Side-chain swaps in a minibinder against a ferritin-like protein

The binder covered a long, mostly helical face of a ferritin-like domain-containing protein from a Candidatus Bathyarchaeota archaeon. Leucines and isoleucines lined both ends of this surface, while acidic side chains, a lysine and a histidine made its middle polar.

Target sequence: MHAIDGDAMELLSNLEKFEGEVAERLGSLMNRVRNNIIRLLLHTLILDSMKHASIIRALLDAAQGVHIAEADKRILKEELSRHISEEEAMLGKVKDVAEKVEDVDVKAILNQISLEEERHHKSLKQLLSILDRVDQVGDDEWWKYMNEWANFST

The starting design was a 64-residue minibinder that laid two helices along this face.

Starting sequence: SKLERLEKNAEDYLKTKADYLKFIKDYISGEKGITDSEAIKGAMKYAEKTDEQLEELIKILSEN

In silico complex, binder last:
């Protein structure tokens, strides 16, 4: 990650803060809402805000040269591996349901979910592969590989 | 400049989010006749659009 000028850092920091606040406020609202379609609409907004905030924070940390602790690397590898296995099983179930559903609109939505989850699944496998490689090369290369993954996967 | 591109990306993203909030309000109110199926599809389209905007953000920051 190349250095980011002060105005760009301020813009990104303000956006991160805003997104975090949106996710927090809407999370409280979603927990009180019972209608599942409204919950989906709110949840999509919340997840988007959380994703943007997390990536912006990671970019700001990378620009400041933040070191990744060895314990964090271990946790990431362990939890990613578990999550990838669980996600693979769930993706299979969603595909099975999508094949059997007769409602054309519901089927289309399940297929779209499957496609998005397949992209997510592939991206997580690539991240796990990068984490294994970084262990062999050390912390100095960590942000280089994370930047490559972010540019390629997204 | 890179800063101008970042500002434009942020403006487009915030507008996309504002438009989606309006879409949610229109669905809940019932005034626009948005069906349940259209609401669900709208959520998926929103997610796709903001993913594209995030990819552009990362691209701008990664360029020399």
């Amino acid at each position: 990650m190349h250095a980011i000028d002060g105005d760009a850092m301020e813009l990104l920091s303000n956006l991160e803060k805003f997104e975090g606040e949106v996710a927090e406020r809407l999370g409280s609202l979603m927990n009180r809402v019972r209608n599942n379609i409204i919950r989906l609409l709110l949840h999509t907004l919340i997840l988007d805000s959380m994703k943007h905030a997390s990536i912006i924070r990671a970019l700001l940390d990378a620009a400041q040269g933040v070191h990744i602790a060895e314990a964090d690397k271990r946790i990431l590898k362990e939890e990613l591996s578990r999550h990838i296995s669980e996600e693979e099983a769930m993706l299979g179930k969603v595909k099975d349901v999508a094949e059997k559903v007769e409602d054309v609109d519901v089927k289309a939505i399940l297929n779209q979910i499957s496609l998005e989850e397949e992209r997510h699944h592939k991206s997580l496998k690539q991240l796990l592969s990068i984490l294994d490689r970084v262990d062999q090369v050390g912390d100095d290369e960590w942000w280089k590989y994370m930047n490559e993954w972010a540019n390629f996967s997204t | 400049s890179k800063l101008e591109r970042l500002e434009k990306n942020a403006e487009d993203y915030l507008k996309t989010k504002a438009d989606y909030l309006k879409f949610i309000k229109d669905y809940i109110s019932g005034e626009k006749g948005i069906t349940d199926s259209e609401a669900i599809k709208g959520a998926m389209k929103y997610a796709e659009k903001t993913d594209e905007q995030l990819e552009e953000l990362i691209k701008i920051l990664s360029e020399n």

All structures and effects on binding described here were computed rather than measured, so they may be mistaken. Each mutant was made from the best design so far, called the baseline, and compared with it. Target residues are labelled as such, and all others belong to the binder.

1. The first mutant combined I24L, A39F and L54N. I24 and A39 had rested on target L41, and L54 on target K51, H52 and I55. Predicted affinity was lower, and the starting design stayed. No reliable binding arrangement emerged, so crowding by phenylalanine and loss of nonpolar contact at position 54 were only possible causes.

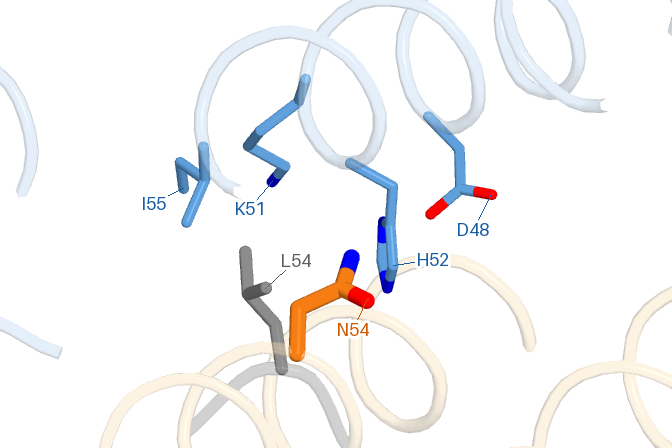
L54N overlaid on the baseline pose near target D48, K51, H52 and I55, with the old side chain gray, the new one orange and target residues blue. Only one of the repeated predictions is pictured each time, with dashes for its possible hydrogen bonds; only those that persist from model to model count as bonds in the text.

2. E48S, L54F and E55H changed the second helix. E48 had no steady partner, L54 touched target K51, H52 and I55, and E55 met target T154. The set was predicted to be advantageous and became the baseline. F54 lay against target H52, I55 and I56, H55 met target N151, and S48 remained free. The larger ring may have covered its patch better, although no swap was tested alone.

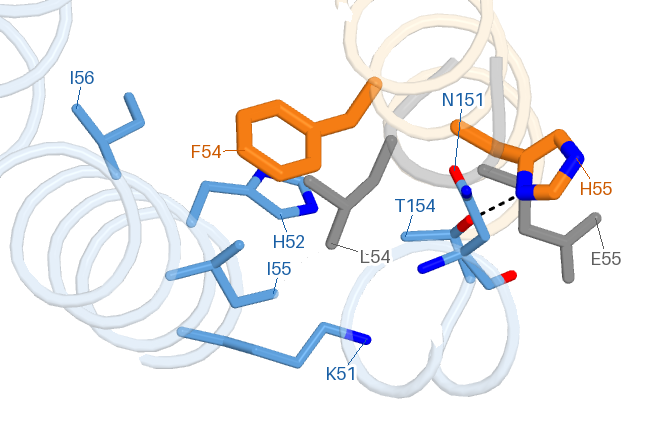
L54F and E55H with target H52, I55, I56, N151 and T154.

3. Next came L14Y, K17R and A39I. L14 had touched target L15 and F18, K17 had bonded to target E19, D48 and S49, and A39 had met target L41. The swaps were predicted to be damaging and were dropped. The binder could not be placed with confidence; perhaps the larger side chains lacked room.

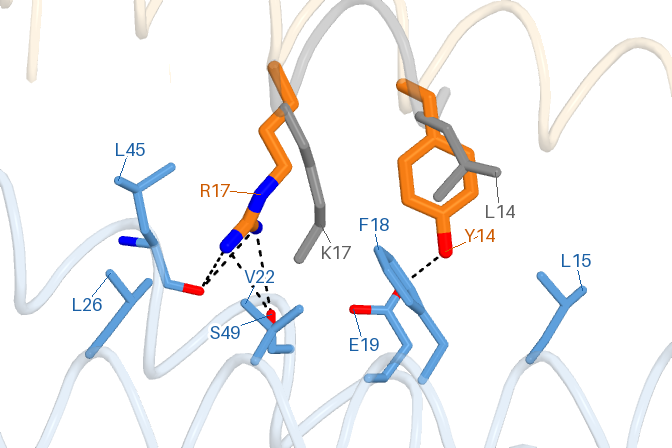
K17R and L14Y with target L15, F18, E19 and S49.

4. L3A, D36F and F54K altered residues lying, respectively, on target D7, on target I37, and on target H52, I55 and I56. Predicted affinity was far lower, and the baseline stood. The complex was too uncertain to interpret, though lysine plausibly suited the target's isoleucines poorly.

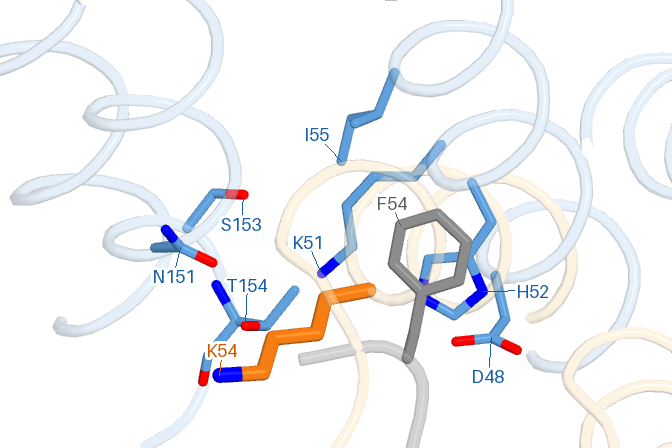
F54K overlaid on the baseline pose near target K51, H52 and I55.

5. K41E reversed a charge that had paired with target D105, while F54L restored leucine beside target H52, I55 and I56. The pair was predicted to be damaging and was discarded. No dependable pose was found, but repulsion between glutamate and target D105 was a reasonable suspect.

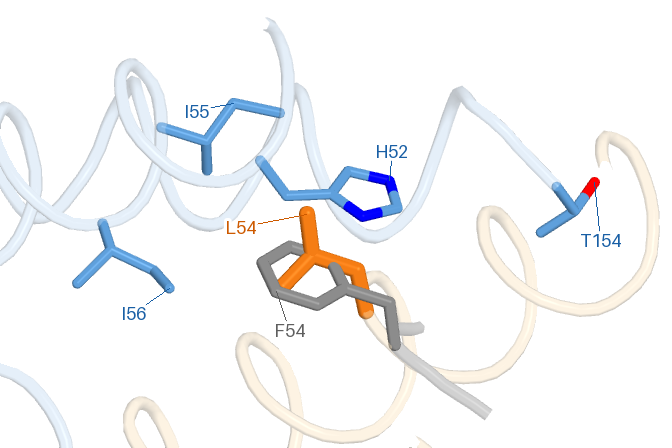
F54L with target H52, I55, I56 and T154.

6. This mutant carried Y20I, Y27M and T50Y. Y20 had hydrogen-bonded to the backbone of target L41, Y27 had covered target I37, I38 and L41, and T50 had bonded to target D48. Much lower predicted affinity ruled it out. Its placement was unresolved, but isoleucine lacks a bonding hydroxyl, and tyrosine may have been too large at position 50.

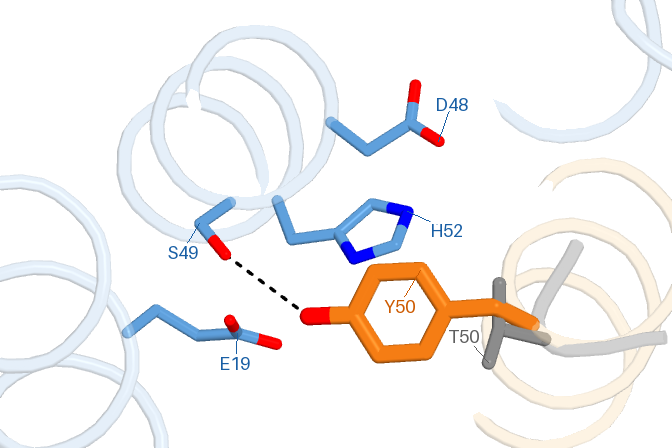
T50Y with target E19, D48, S49 and H52.

7. L3Y, D51Y and F54H introduced three new rings. L3 had met target D7, D51 had bonded to target K51, H52 and R119, and F54 had covered target H52, I55 and I56. The combination was predicted to be severely damaging and was dropped. Without a trustworthy structure, the cause could not be assigned.

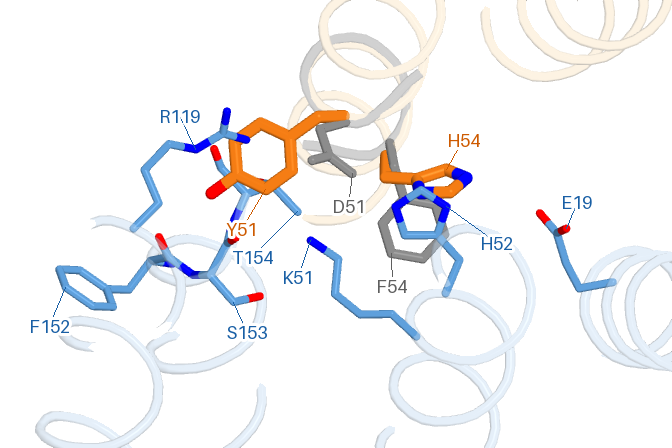
D51Y and F54H overlaid on the baseline pose near target K51, H52 and R119.

8. D51E, F54L and H55E came together. D51 had formed salt bridges with target K51 and R119, F54 had covered target H52, I55 and I56, and H55 had touched target N151. They were predicted to be tolerated, leaving the baseline in place. E51 lost the bridges and E55 had no steady partner, but L54 met target K51, H52 and I55. New contacts, including L61 with target L59, may have compensated.

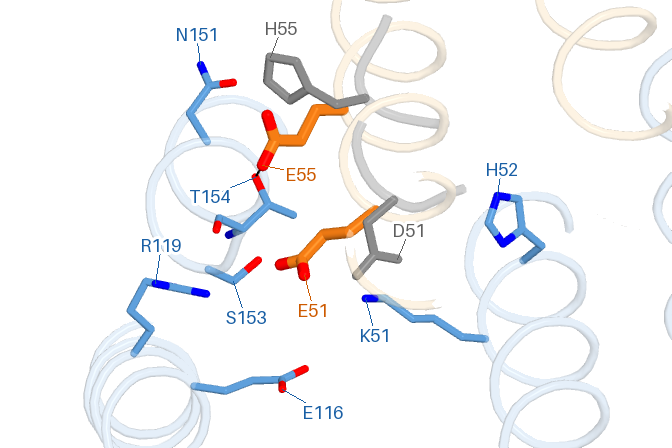
H55E and D51E with target K51, E116, R119 and N151.

9. D51E and F54A lengthened the acid paired with target K51 and R119 and removed the ring from target H52, I55 and I56. Predicted affinity was essentially unchanged, and neither swap was kept. E51 only grazed target K51, while A54 still met target H52. Apparently neither the salt bridges nor the large ring was indispensable.

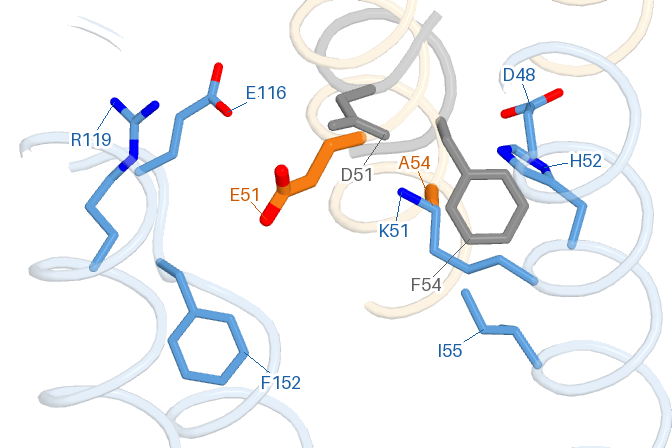
D51E and F54A with target K51, H52, I55 and R119.

10. L6V and S37V changed peripheral residues: L6 had brushed target A8 and L11, and S37 target D105 and I109. Both together were predicted to be tolerated, and the baseline remained. V37 settled against target D105 and V6 skimmed target L11, suggesting that these margins contributed little.

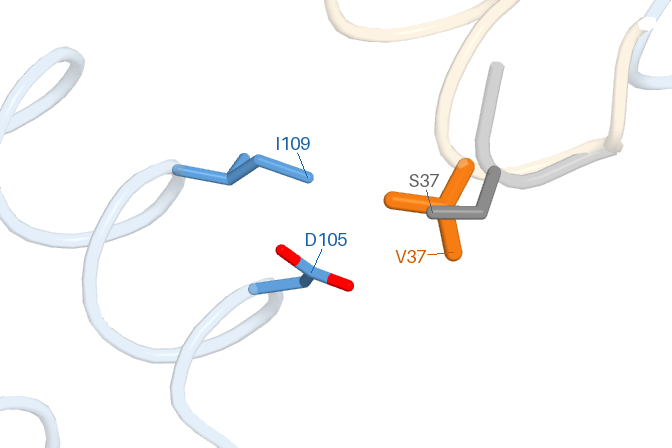
S37V with target D105 and I109.

11. A10I, M44H and T50S replaced residues that had contacted target L15, Q112 and D48, respectively. Predicted affinity was far higher, and all three entered the baseline. I10 lay on target L15, H44 reached target E116, and S50 preserved the hydrogen bond to target D48. Isoleucine probably buried more nonpolar surface, and histidine may have complemented the acid, but their contributions could not be separated.

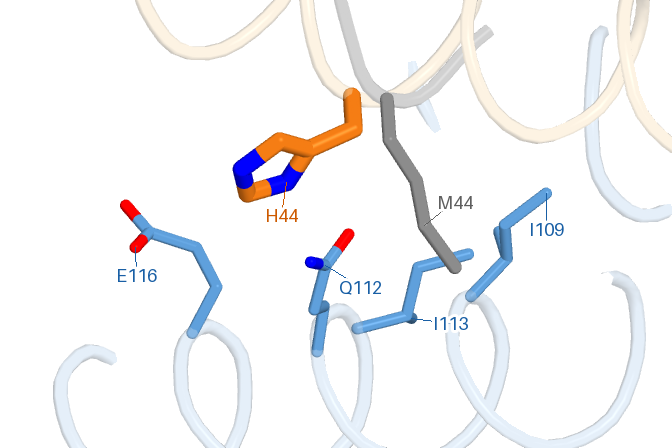
M44H with target I109, Q112, I113 and E116.

12. Y46N and F54L removed two rings. Y46 had rested on target L45 and hydrogen-bonded to target D48, while F54 had covered target H52, I55 and I56. The pair was predicted to be strongly damaging and was rejected. N46 scarcely reached target L45 and lost the bond, whereas L54 retained two of those partners. Since mutant 8 had tolerated F54L, Y46N was the likelier cause.

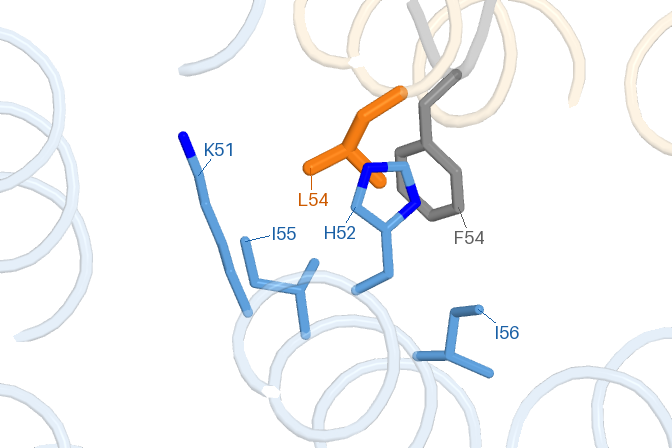
F54L with target K51, H52, I55 and I56.

13. S29E changed a residue with no lasting target contact, and D36K reversed a charge beside target I37. This mutant had higher predicted affinity and became the baseline. Neither new side chain held a steady contact, so direct interactions did not explain the gain. A small shift may have helped, as I24, I40 and H44 newly touched target L42, I37 and I113, respectively.

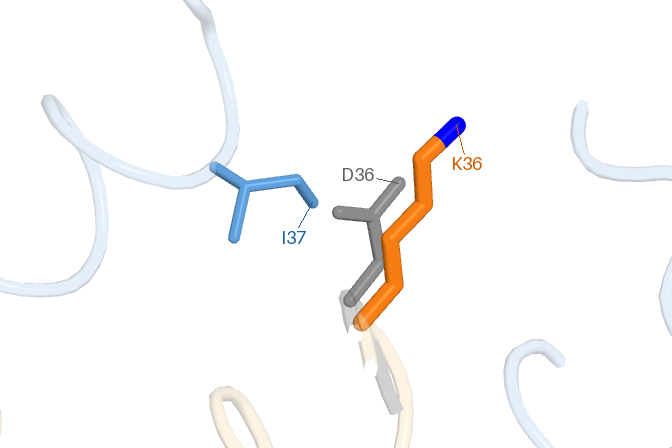
D36K with target I37.

14. Y13D was paired with S37A. Y13 had lain on target L15 and hydrogen-bonded to target E19 and H52, whereas S37 had only brushed target V106 and I109. Predicted affinity fell steeply, and the baseline held. No convincing complex emerged. The likely problem was exchanging a well-connected ring for a negative charge near target E19 and D48.

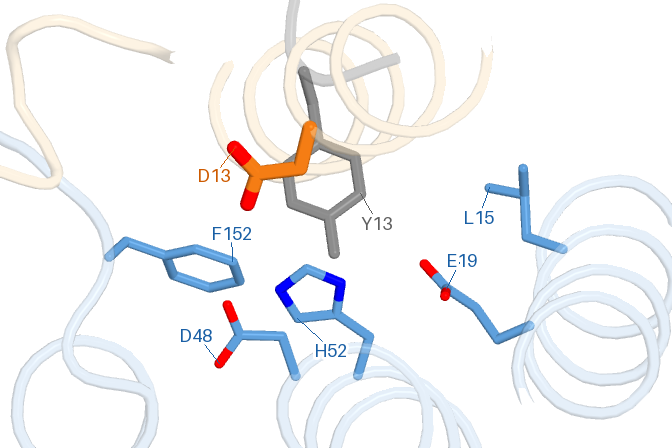
Y13D with target L15, E19, D48 and H52.

15. K17P, F23N and I58V followed. K17 had bridged target E19 and D48 and bonded to target S49, F23 had no steady partner, and I58 had touched target L59 and A150. Predicted to be highly damaging, the set was discarded. P17 touched only target F18, N23 stayed free, and V58 met target M146, W149 and A150. Proline removed the charge pairing and probably disturbed the first helix.

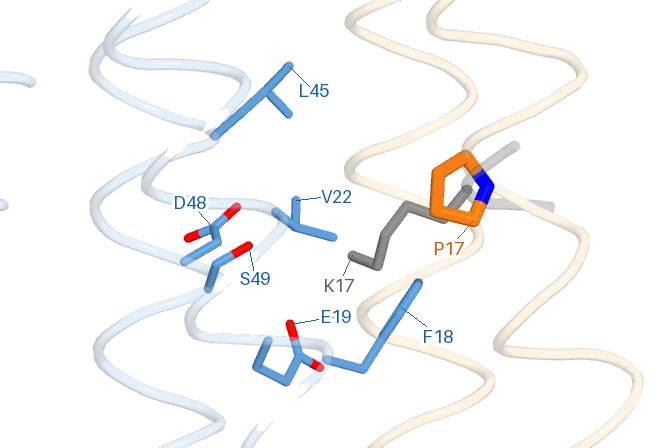
K17P with target F18, E19, D48 and S49.

16. L14F enlarged a residue on target L15 and F18, and D51N neutralized one that had bonded to target K51, H52 and H120. Predicted affinity was much lower, so neither was retained. F14 kept its partners, and N51 hydrogen-bonded to target K51 and H52 without a salt bridge. Because mutants 8 and 9 had tolerated losing that bridge, extra bulk at position 14 may have mattered, though the contacts left this unsettled.

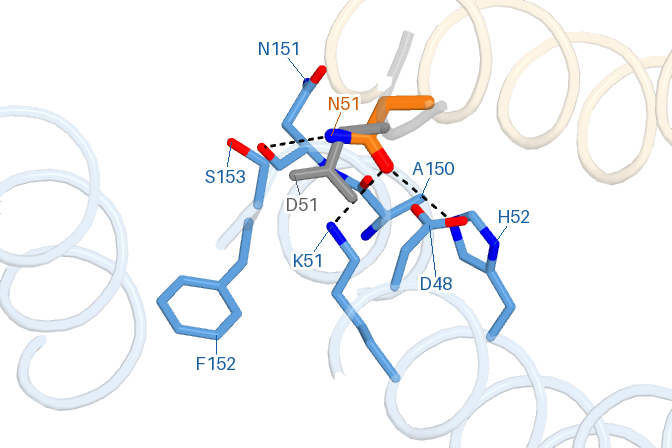
D51N with target D48, K51 and H52.

17. L3N, E7Y and K59Q lay near the binder's ends. L3 had touched target D7 and A8, E7 had met target L11, and K59 had hydrogen-bonded to target N151. The trio was predicted to be very damaging and was dropped. N3 bonded to target D5, Y7 stayed on target L11, and Q59 hardly reached target N151. One new bond perhaps failed to repay the lost contacts.

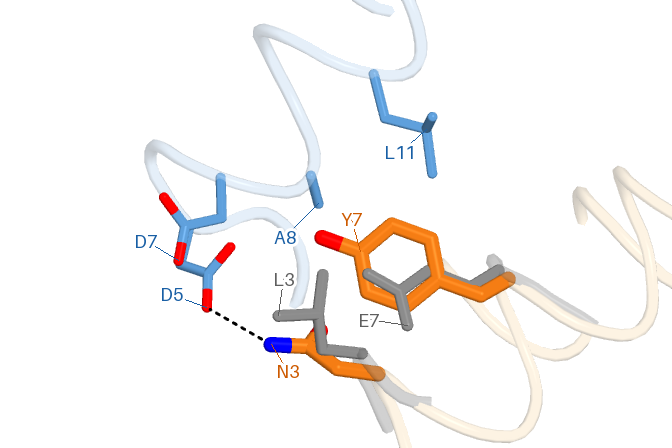
L3N and E7Y with target D5, D7, A8 and L11.

18. L6E and I24S made two nonpolar positions polar. L6 had grazed target A8 and L11, and I24 had pressed against target L41 and L42. Predicted affinity was far lower, leaving the baseline unchanged. E6 just reached target A8, and S24 only skimmed target L26, L29 and L42. Serine was probably too small and polar for these leucines.

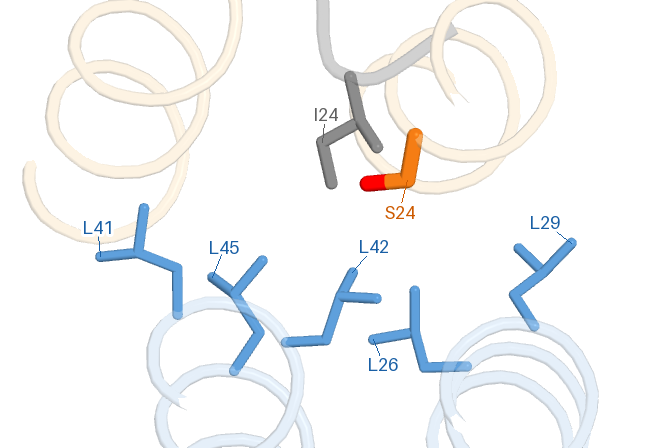
I24S with target L26, L29, L41, L42 and L45.

19. I28T, S50D and L61A spanned the interface. I28 had touched target I38, S50 had bonded to target D48, and L61 had nestled among target I4, L12 and W143. The swaps were predicted to be damaging and were not kept. T28 moved to target L29 and V33, D50 lost the bond, and A61 made only glancing contacts. Repulsion from target D48 and reduced burial could both have contributed.

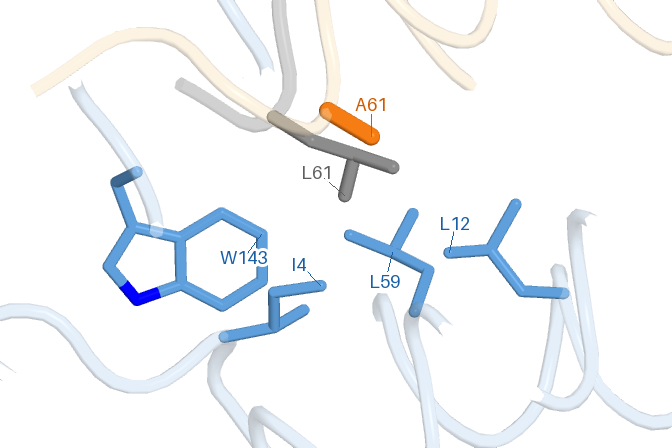
L61A with target I4, L12, L59 and W143.

The best design overall was mutant 13, with far higher predicted affinity than the start. It carried A10I, S29E, D36K, M44H, E48S, T50S, L54F and E55H.

Final sequence: SKLERLEKNIEDYLKTKADYLKFIKDYIEGEKGITKSEAIKGAHKYASKSDEQFHELIKILSEN

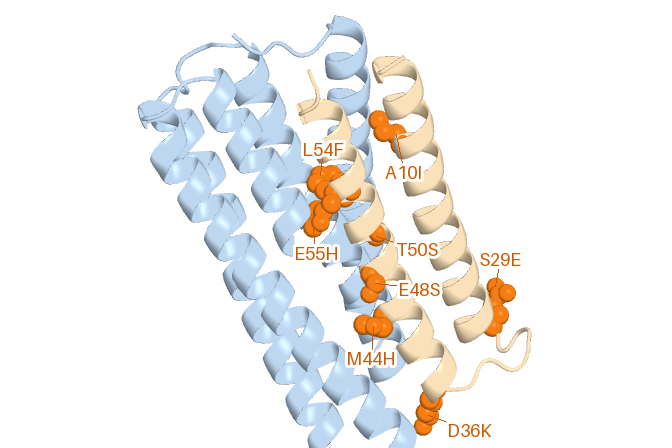
The final complex, with the target pale blue, the binder pale orange and side chains that differ from the start as orange spheres.

The predictions favored a binder that matched the target's polar middle and covered the nonpolar surface on either side. In the middle, target E19 and D48 were met by the positive charge of K17 and the hydroxyls of Y13, Y46 and S50. Toward one end, Y20, I24, Y27 and I28 covered the patch around target I38 and L41. Toward the other, I10 and L14 lay on target L15, and F54, I58 and L61 continued the nonpolar strip. Histidine at position 44 appeared to suit target E116, while position 54 accepted phenylalanine, leucine or alanine.

Because swaps always came in groups, preferences at single positions remained inferences. The predictions favored keeping the tyrosines at 13 and 46, the lysine at 17 and substantial nonpolar side chains at 24 and 61. They argued against acids at 13, 41 or 50, polar residues at 24 or 54, extra bulk at 14 or 39, and proline within the first helix.